# Reading a minibinder's interface with an EthD domain protein

The starting design is a helical minibinder of 77 residues, set against an EthD domain-containing protein from Mycosphaerellales.

Target: MPPPTYTLTILYPAGTTFNMPYYLSTHMPLAEKHWKPYGAQSWKVVQLPHDAPYCVQATVKWGSREEFLKALAGPEVEEIKGDVKNFSDREPIMLVGEVVGSSS

Starting design: QESPDYDKVLSLYLQLWLDHPREALEQMEEHLEELKANIDSPAGRAAYEKFSSDYNLFKAYYEKNRERYEAIDKKNQ

The predicted pose of the binder on its target:
């Protein structure tokens, strides 16, 4: 049986000055470039409603928990984290978890 | 199988790791001691073994790239 997939969720707080064009055109491709060799599979970005406690949600799907942990422990994440200041005036919240059900 | 609380705890340590890797390792060590107190059940033993494996992965990366992680700690003092 294949290992369960794992999801990284990134949430930017309400009130953040956020450059969505840069995020989609530069930051997410930068993250994908570094993380694909670690088994990252796909990403999605959601523009959340004005009155939500967070304004942007990003998710990244990983082929396994172990692959995700190596990606976070490895040195490549520093460039990804260091790019945050170029599109956001606030640090995001990071949530992680095993996928326990999906349609696909 | 891990409990839902495992990933909650892991998320907190991962967030700490990104900015304060030495402190993250120290807090993970403290959490390992808490888990040891409950290894008398199969679920408690499984949680301890999994967290120990996660901790050792991060510790190994820290030791291999010590200068990089010490610089991160220093920058964020």
């Amino acid at each position: 049986m294949p290992p369960p997939t794992y999801t990284l969720t990134i949430l930017y707080p309400a009130g953040t000055t956020f450059n969505m064009p840069y995020y989609l055109s530069t930051h997410m491709p930068l993250a994908e470039k570094h993380w694909k060799p670690y088994g990252a599979q796909s990403w999605k970005v959601v523009q959340l409603p004005h009155d939500a406690p967070y304004c942007v949600q990003a998710t990244v799907k990983w082929g396994s928990r172990e692959e995700f942990l190596k990606a976070l422990a490895g040195p490549e994440v520093e460039e990804i984290k260091g790019d945050v200041k170029n599109f956001s005036d606030r640090e995001p919240i990071m949530l992680v978890g095993e996928v326990v059900g999906s349609s696909s | 199988q891990e409990s839902p609380d495992y990933d909650k705890v892991l998320s907190l340590y991962l967030q700490l790791w990104l900015d304060h890797p030495r402190e993250a390792l120290e807090q993970m060590e403290e959490h390992l001691e808490e888990l040891k107190a409950n290894i008398d059940s199969p679920a408690g033993r499984a949680a301890y073994e999994k967290f120990s494996s996660d901790y050792n992965l991060f510790k190994a990366y820290y030791e291999k790239n010590r200068e990089r992680y010490e610089a991160i700690d220093k920058k964020n003092q």

Binder helix 1 lies along the target strand carrying Met94 and Val96. Helices 3 and 4 meet the target's largely helical stretch from Arg65 to Lys81. None of these binders has been made or tested, so all structures and binding effects are predictions.

Each step alters the incumbent, the best design so far. Residues belong to the binder unless marked as the target's.

## Helix 1 and the target's helical face

Step 1. Binder Tyr6 hydrogen-bonds to target Arg65. What does Tyr6Asp do?

Result: Predicted affinity rises, and this becomes the incumbent. Asp6 has no lasting target contact, but Asp7 gains a salt bridge to target Arg65. Extra negative charge may suit that arginine.

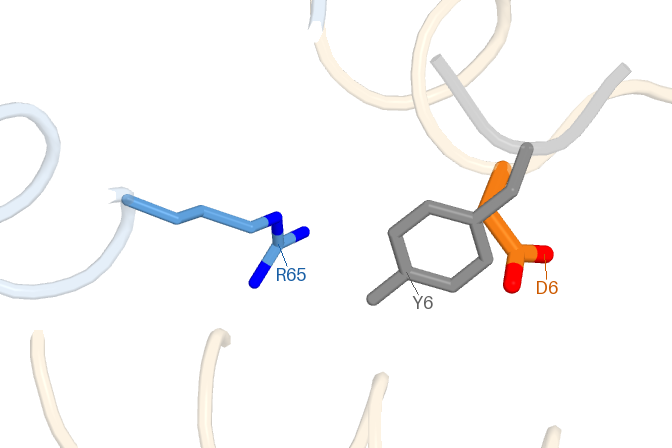
Tyr6Asp beside target Arg65, with the old side chain gray, the new one orange and the target blue. Dashes in these pictures mark polar contacts in a single prediction; the text follows the consensus of the predictions, so the two can differ.

Step 2. Leu14 rests on target Phe68 and Met94, Leu57 on target Leu69 and Lys70, and Tyr69 hydrogen-bonds to target Ala73's backbone. What follows from Leu14Val, Leu57Phe and Tyr69Phe?

Result: Predicted binding is far weaker. Val14 shifts to target Leu72, and Phe57 adds target Ala73. Phe69 lacks the bonding hydroxyl, and Trp17 also loses a backbone hydrogen bond. Both losses may contribute.

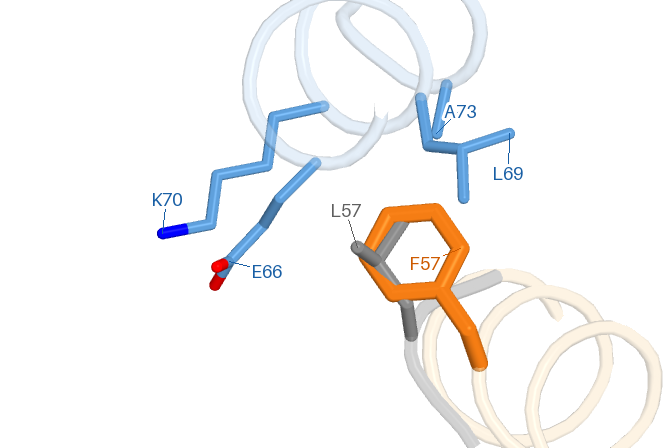
Leu57Phe near target Glu66, Leu69, Lys70 and Ala73.

Step 3. Gln15 touches target Met94, while Trp17 hydrogen-bonds to target Leu72's backbone. What if Gln15Gly and Trp17Phe accompany Leu57Phe?

Result: The variant is predicted to bind far worse. It cannot be placed reliably on the target, so contacts offer no explanation.

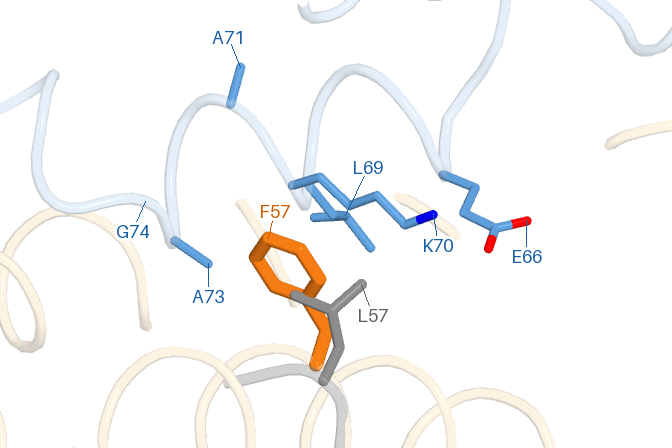
Leu57Phe, overlaid on the earlier design's pose, near target Leu69, Lys70 and Ala73.

Step 4. How do Leu14Val and Leu57Phe fare as a pair, replacing the leucines on target Phe68 and Leu69?

Result: They are expected to reduce affinity sharply. Phe57 again reaches target Ala73, and Trp17 again loses its hydrogen bond. Tyr69Phe is therefore unnecessary for a large drop, though this pair's effects remain entangled.

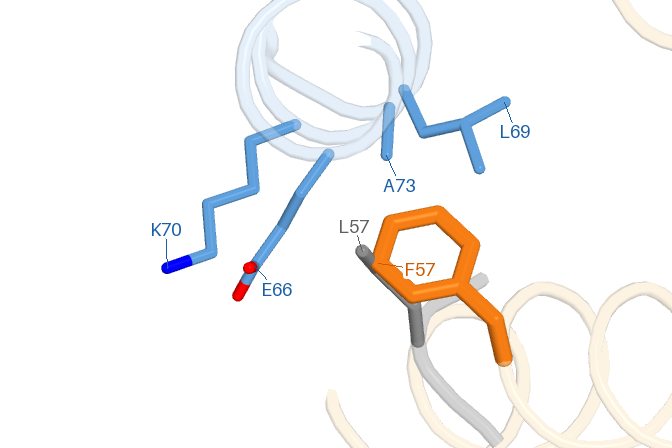
Leu57Phe beside target Glu66, Leu69, Lys70 and Ala73.

Step 5. Leu10 touches target Leu69, Leu14 target Phe68 and Met94, Arg68 target Pro75 and Glu78, and Tyr69 target Ala73. What about Leu10Ile, Leu14Phe, Arg68His and Tyr69Gln?

Result: Predicted affinity falls steeply. Phe14 reaches widely, including to target Leu8, but Ile10 and His68 only graze the target and Gln69 disengages. Added packing apparently cannot offset losses that include helix 4's Arg68 salt bridge and Tyr69 hydrogen bond.

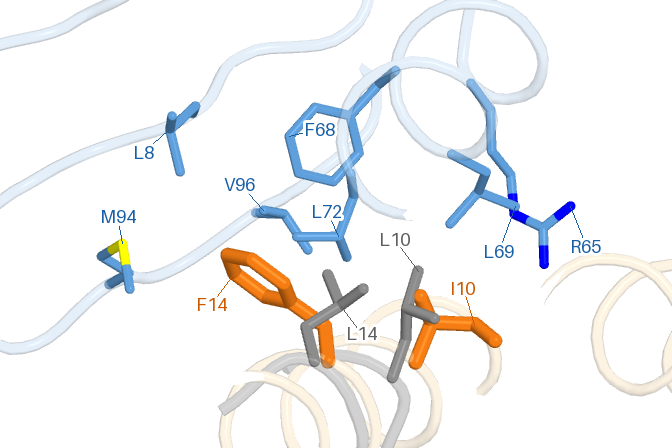
Leu14Phe and Leu10Ile among target Leu8, Phe68, Leu69, Leu72, Met94 and Val96.

## Helix 3 and the hydrophobic center

Step 6. Glu23 has no steady target partner, and Phe58 lies against target Leu69 and Ala73. What comes of Glu23Lys with Phe58Leu?

Result: The pair is predicted to stabilize the complex, and both are kept. Leu58 only brushes those residues, while Leu14 gains target Leu69 and Ser11 target Leu95. A smaller side chain may let helix 1 resettle, though the charge reversal could also matter.

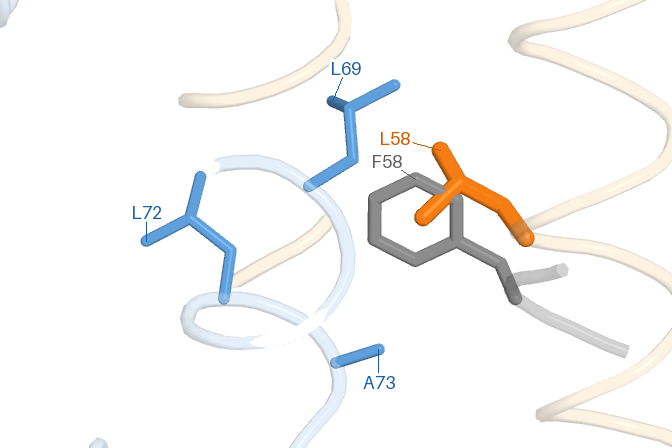
Phe58Leu beside target Leu69, Leu72 and Ala73.

Step 7. Leu14 now sits among target Phe68, Leu69, Leu72 and Val96. Asp19 and Asp54 form salt bridges with target Lys81 and Arg65, respectively. What do Leu14Lys, Asp19Phe and Asp54Lys do?

Result: Predicted binding is much weaker, and no dependable pose emerges. Burying a charge among nonpolar residues is probably costly, as is removing both acidic partners.

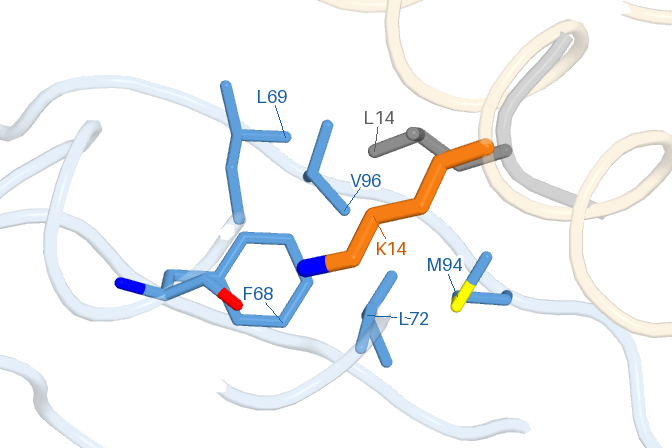
Leu14Lys, overlaid on the earlier design's pose, among target Phe68, Leu69, Leu72, Met94 and Val96.

Step 8. Ser11 and Trp17 hydrogen-bond to the target backbone at Val96 and Leu72, and Leu57 touches target Leu69 and Lys70. How do Ser11Phe, Trp17Ile and Leu57Tyr fare?

Result: They are predicted to destabilize the complex severely. The binder's placement is uncertain, but losing two hydrogen-bonding side chains and adding bulk beside the strand are plausible causes.

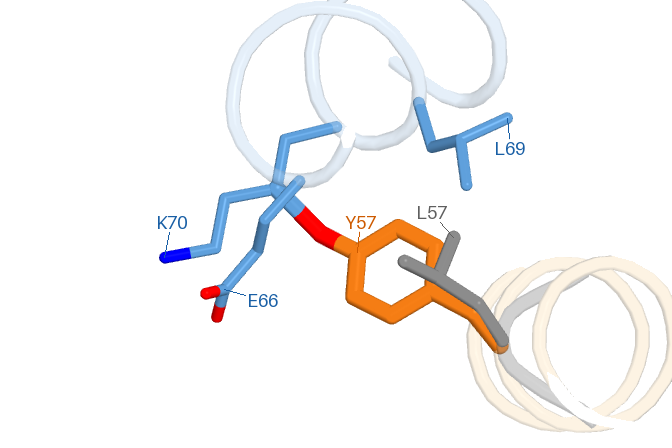
Leu57Tyr near target Glu66, Leu69 and Lys70.

Step 9. Leu14 occupies the nonpolar patch around target Phe68, and Trp17 meets target Leu72 and Ala73. What happens with Leu14Val and Trp17Phe?

Result: Predicted affinity is about unchanged, and the incumbent stays. Val14 retains target Leu72, and Phe17 retains target Ala73. The tryptophan's hydrogen bond seems dispensable here, so its loss alone is unlikely to explain the earlier drops.

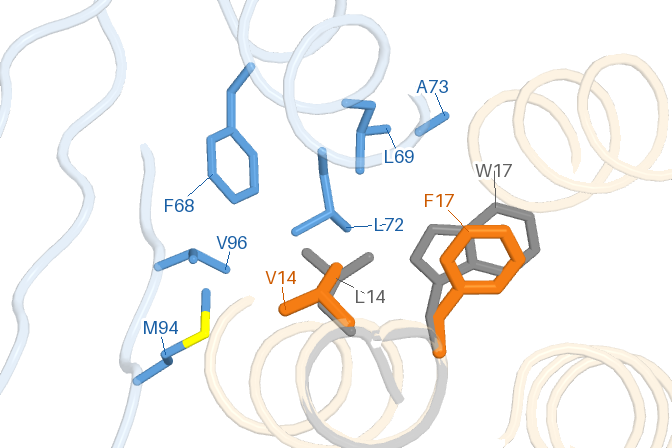
Leu14Val and Trp17Phe near target Phe68, Leu72, Ala73 and Val96.

Step 10. Glu30 makes no lasting target contact. Lys50 pairs with target Glu98 but lies against the like-charged target Arg65, which is Asp54's salt-bridge partner. What do Glu30Arg, Lys50Ile and Asp54Ile bring?

Result: The design is predicted to bind better and becomes the incumbent. Ile54 lies against target Arg65 and Leu69, Ile50 skims that arginine, and Arg30 stays clear. Glu2 gains target Tyr6 and Arg65. Less repulsion and nonpolar packing may outweigh the lost salt bridges, but no substitution is isolated.

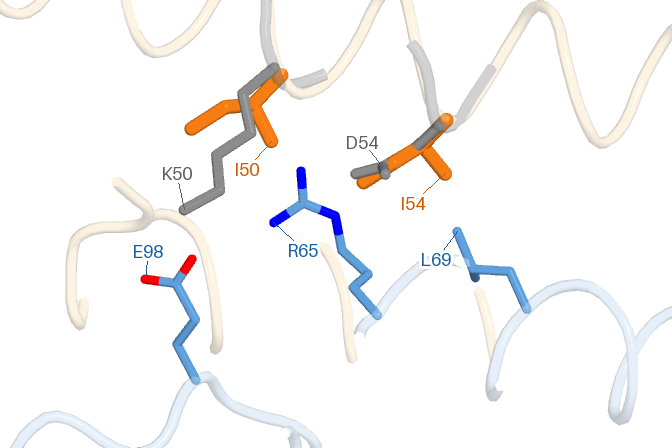
Asp54Ile and Lys50Ile near target Arg65, Leu69 and Glu98.

## The strand face and the flanking helices

Step 11. Leu10 touches target Val96, Ile50 skims target Arg65, and Arg68 and Tyr69 both hydrogen-bond to target Ala73's backbone. What about Leu10Tyr, Ile50Trp, Arg68Thr and Tyr69Trp?

Result: Predicted affinity falls a long way. Yet Tyr10 hydrogen-bonds to target Tyr6, Trp50 rests on target Arg65, and Trp69 keeps the backbone bond. Thr68 loses that bond and Glu2 its new contacts, but these changes do not clearly explain so large a drop.

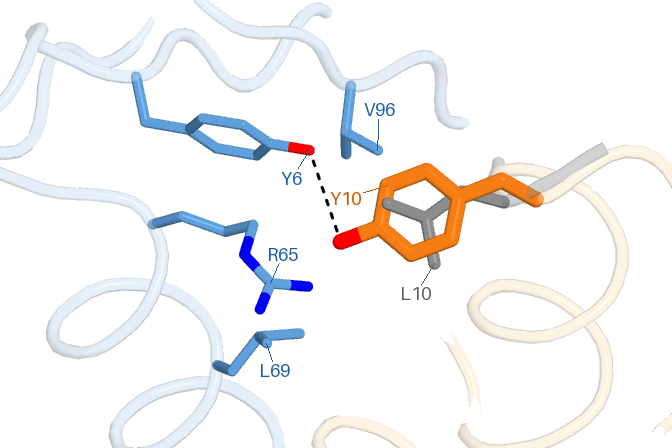
Leu10Tyr among target Tyr6, Arg65, Leu69 and Val96.

Step 12. Leu14 contacts target Phe68, Leu69, Leu72 and Val96. What does Leu14Val do alone?

Result: Predicted binding hardly moves, and leucine stays. Val14 keeps these partners except target Leu69, suggesting that a smaller aliphatic residue suffices in this design.

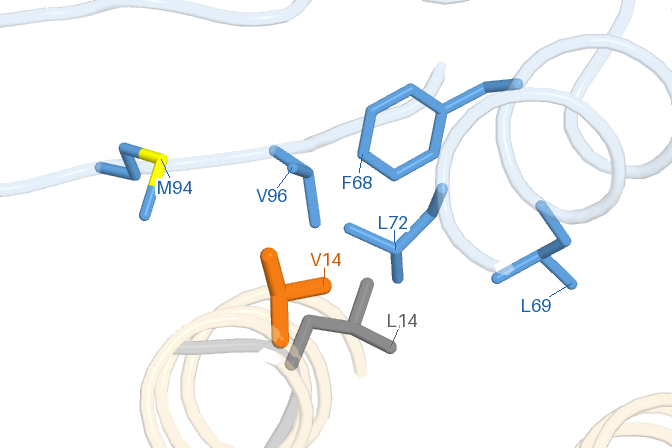
Leu14Val among target Phe68, Leu69, Leu72, Met94 and Val96.

Step 13. Asp7 and Leu10 touch target Val96, Leu18 spans target Leu72, Val77, Lys81 and Met94, and Ile72 meets target Glu78. What follows from Asp7Glu, Leu10Gln, Leu18Val and Ile72Leu?

Result: The set is expected to reduce affinity greatly. Glu7 and Gln10 leave target Val96, although Gln10 hydrogen-bonds to target Tyr6. Val18 misses target Val77 and Met94, and binder Leu72 scarcely reaches target Glu78. Thinner packing at several sites is the likely cost.

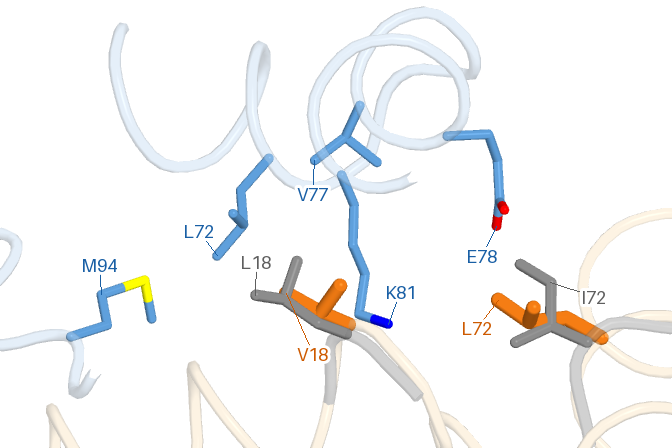
Leu18Val and Ile72Leu near target Leu72, Val77, Glu78, Lys81 and Met94.

Step 14. Asp6 and Ser53 lack steady target contacts, Leu57 touches target Leu69, and Tyr61 covers target Lys70 and Ala73. How do Asp6Ala, Ser53Gly, Leu57Phe and Tyr61Ala fare?

Result: Predicted binding is stronger, and all four carry forward. Phe57 spans target Leu69 and Lys70, Ala61 grazes target Ala73, and Asp7 replaces Glu2 as partner to target Tyr6 and Arg65. Every earlier Phe57 variant retains Tyr61, so removing that ring may make room, though other positions differ too. An acid at position 6 appears unnecessary.

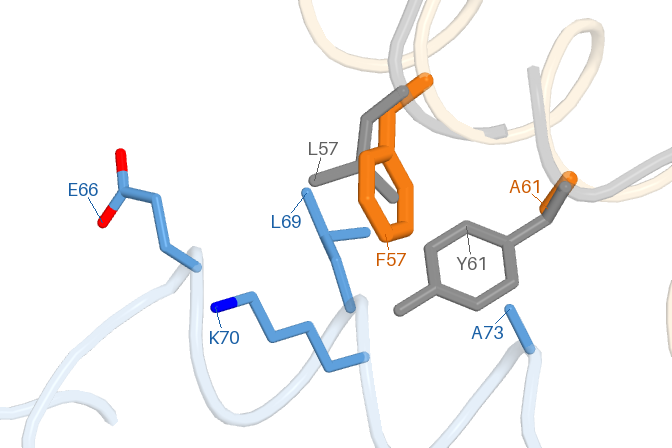
Leu57Phe and Tyr61Ala beside target Glu66, Leu69, Lys70 and Ala73.

Step 15. Leu14 contacts target Phe68, Leu72, Met94 and Val96, and Gln15 target Glu91 and Met94. What comes of Leu14Val with Gln15Gly?

Result: Predicted affinity stays about level, and the incumbent remains. Val14 holds target Phe68 and Met94, while Gly15 makes little contact. Leu18 picks up target Leu72, perhaps compensating.

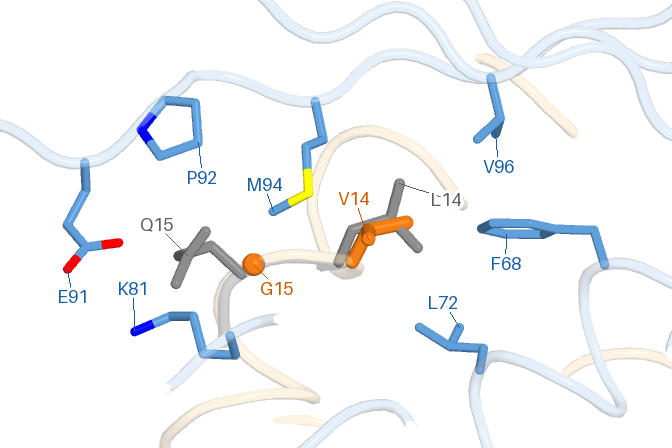
Leu14Val and Gln15Gly near target Phe68, Leu72, Glu91 and Met94.

Step 16. Asp7 bonds to target Tyr6 and Arg65, Leu18 touches target Val77, Lys81 and Met94, and Asp19 pairs with that lysine. What do Asp7Ala, Leu18Phe and Asp19Leu do?

Result: The variant is predicted to bind much worse. Phe18 keeps the leucine's partners, but Ala7 and Leu19 forfeit both salt bridges, and Ser11's backbone bond moves from target Val96 to Met94. Losing the acids may let helix 1 slip.

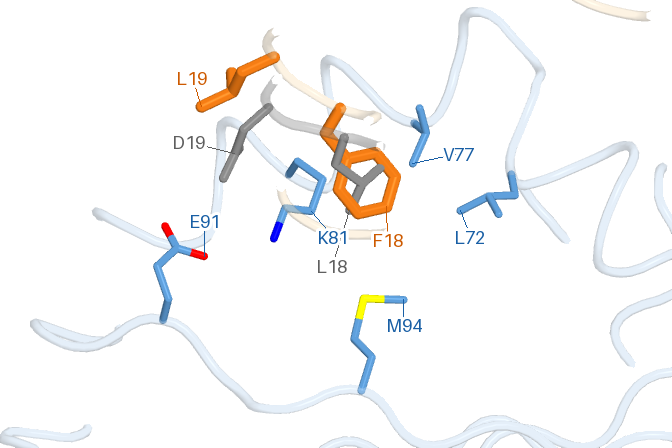
Leu18Phe and Asp19Leu near target Leu72, Val77, Lys81, Glu91 and Met94.

## The whole interface

The best design comes from step 14 and is predicted to bind far better than the start. It carries Tyr6Ala (by way of aspartate), Glu23Lys, Glu30Arg, Lys50Ile, Ser53Gly, Asp54Ile, Leu57Phe, Phe58Leu and Tyr61Ala.

Final design: QESPDADKVLSLYLQLWLDHPRKALEQMERHLEELKANIDSPAGRAAYEIFSGIYNFLKAAYEKNRERYEAIDKKNQ

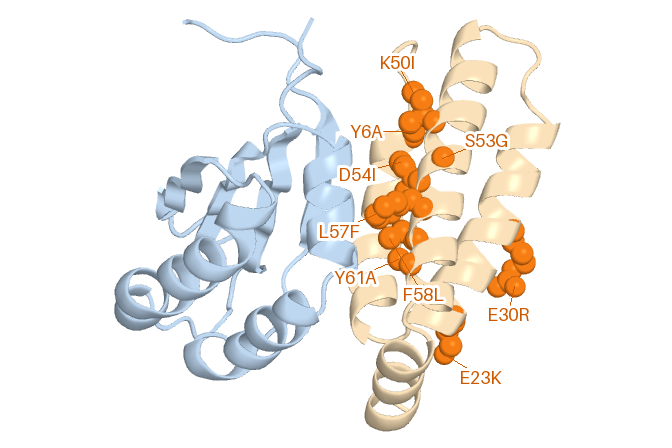
The final complex, with the target pale blue, the binder pale orange and side chains that differ from the start as orange spheres.

The predictions favor an aliphatic face on helix 1, with Leu10, Leu14 and Leu18 covering the target's Phe68, Leu72, Val77, Met94 and Val96. Acids flank that face, Asp7 toward target Arg65 and Asp19 toward target Lys81, while the small Ser11 hydrogen-bonds to the strand. Valine at 14, glycine at 15 and phenylalanine at 17 are tolerated in some settings.

On helix 3, they favor nonpolar residues at 50, 54 and 57, facing target Arg65, Leu69 and Lys70, with Phe57 accompanied by smaller neighbors at 58 and 61. On helix 4, they favor the hydrogen-bond donors Arg68 and Tyr69 toward target Ala73's backbone.

The warnings come from combined substitutions, so each is tentative. The predictions argue against a charge at 14, bulk at 11, an aromatic residue at 57 alongside Tyr61, thinner packing at 10 and 18, and removing both flanking acids.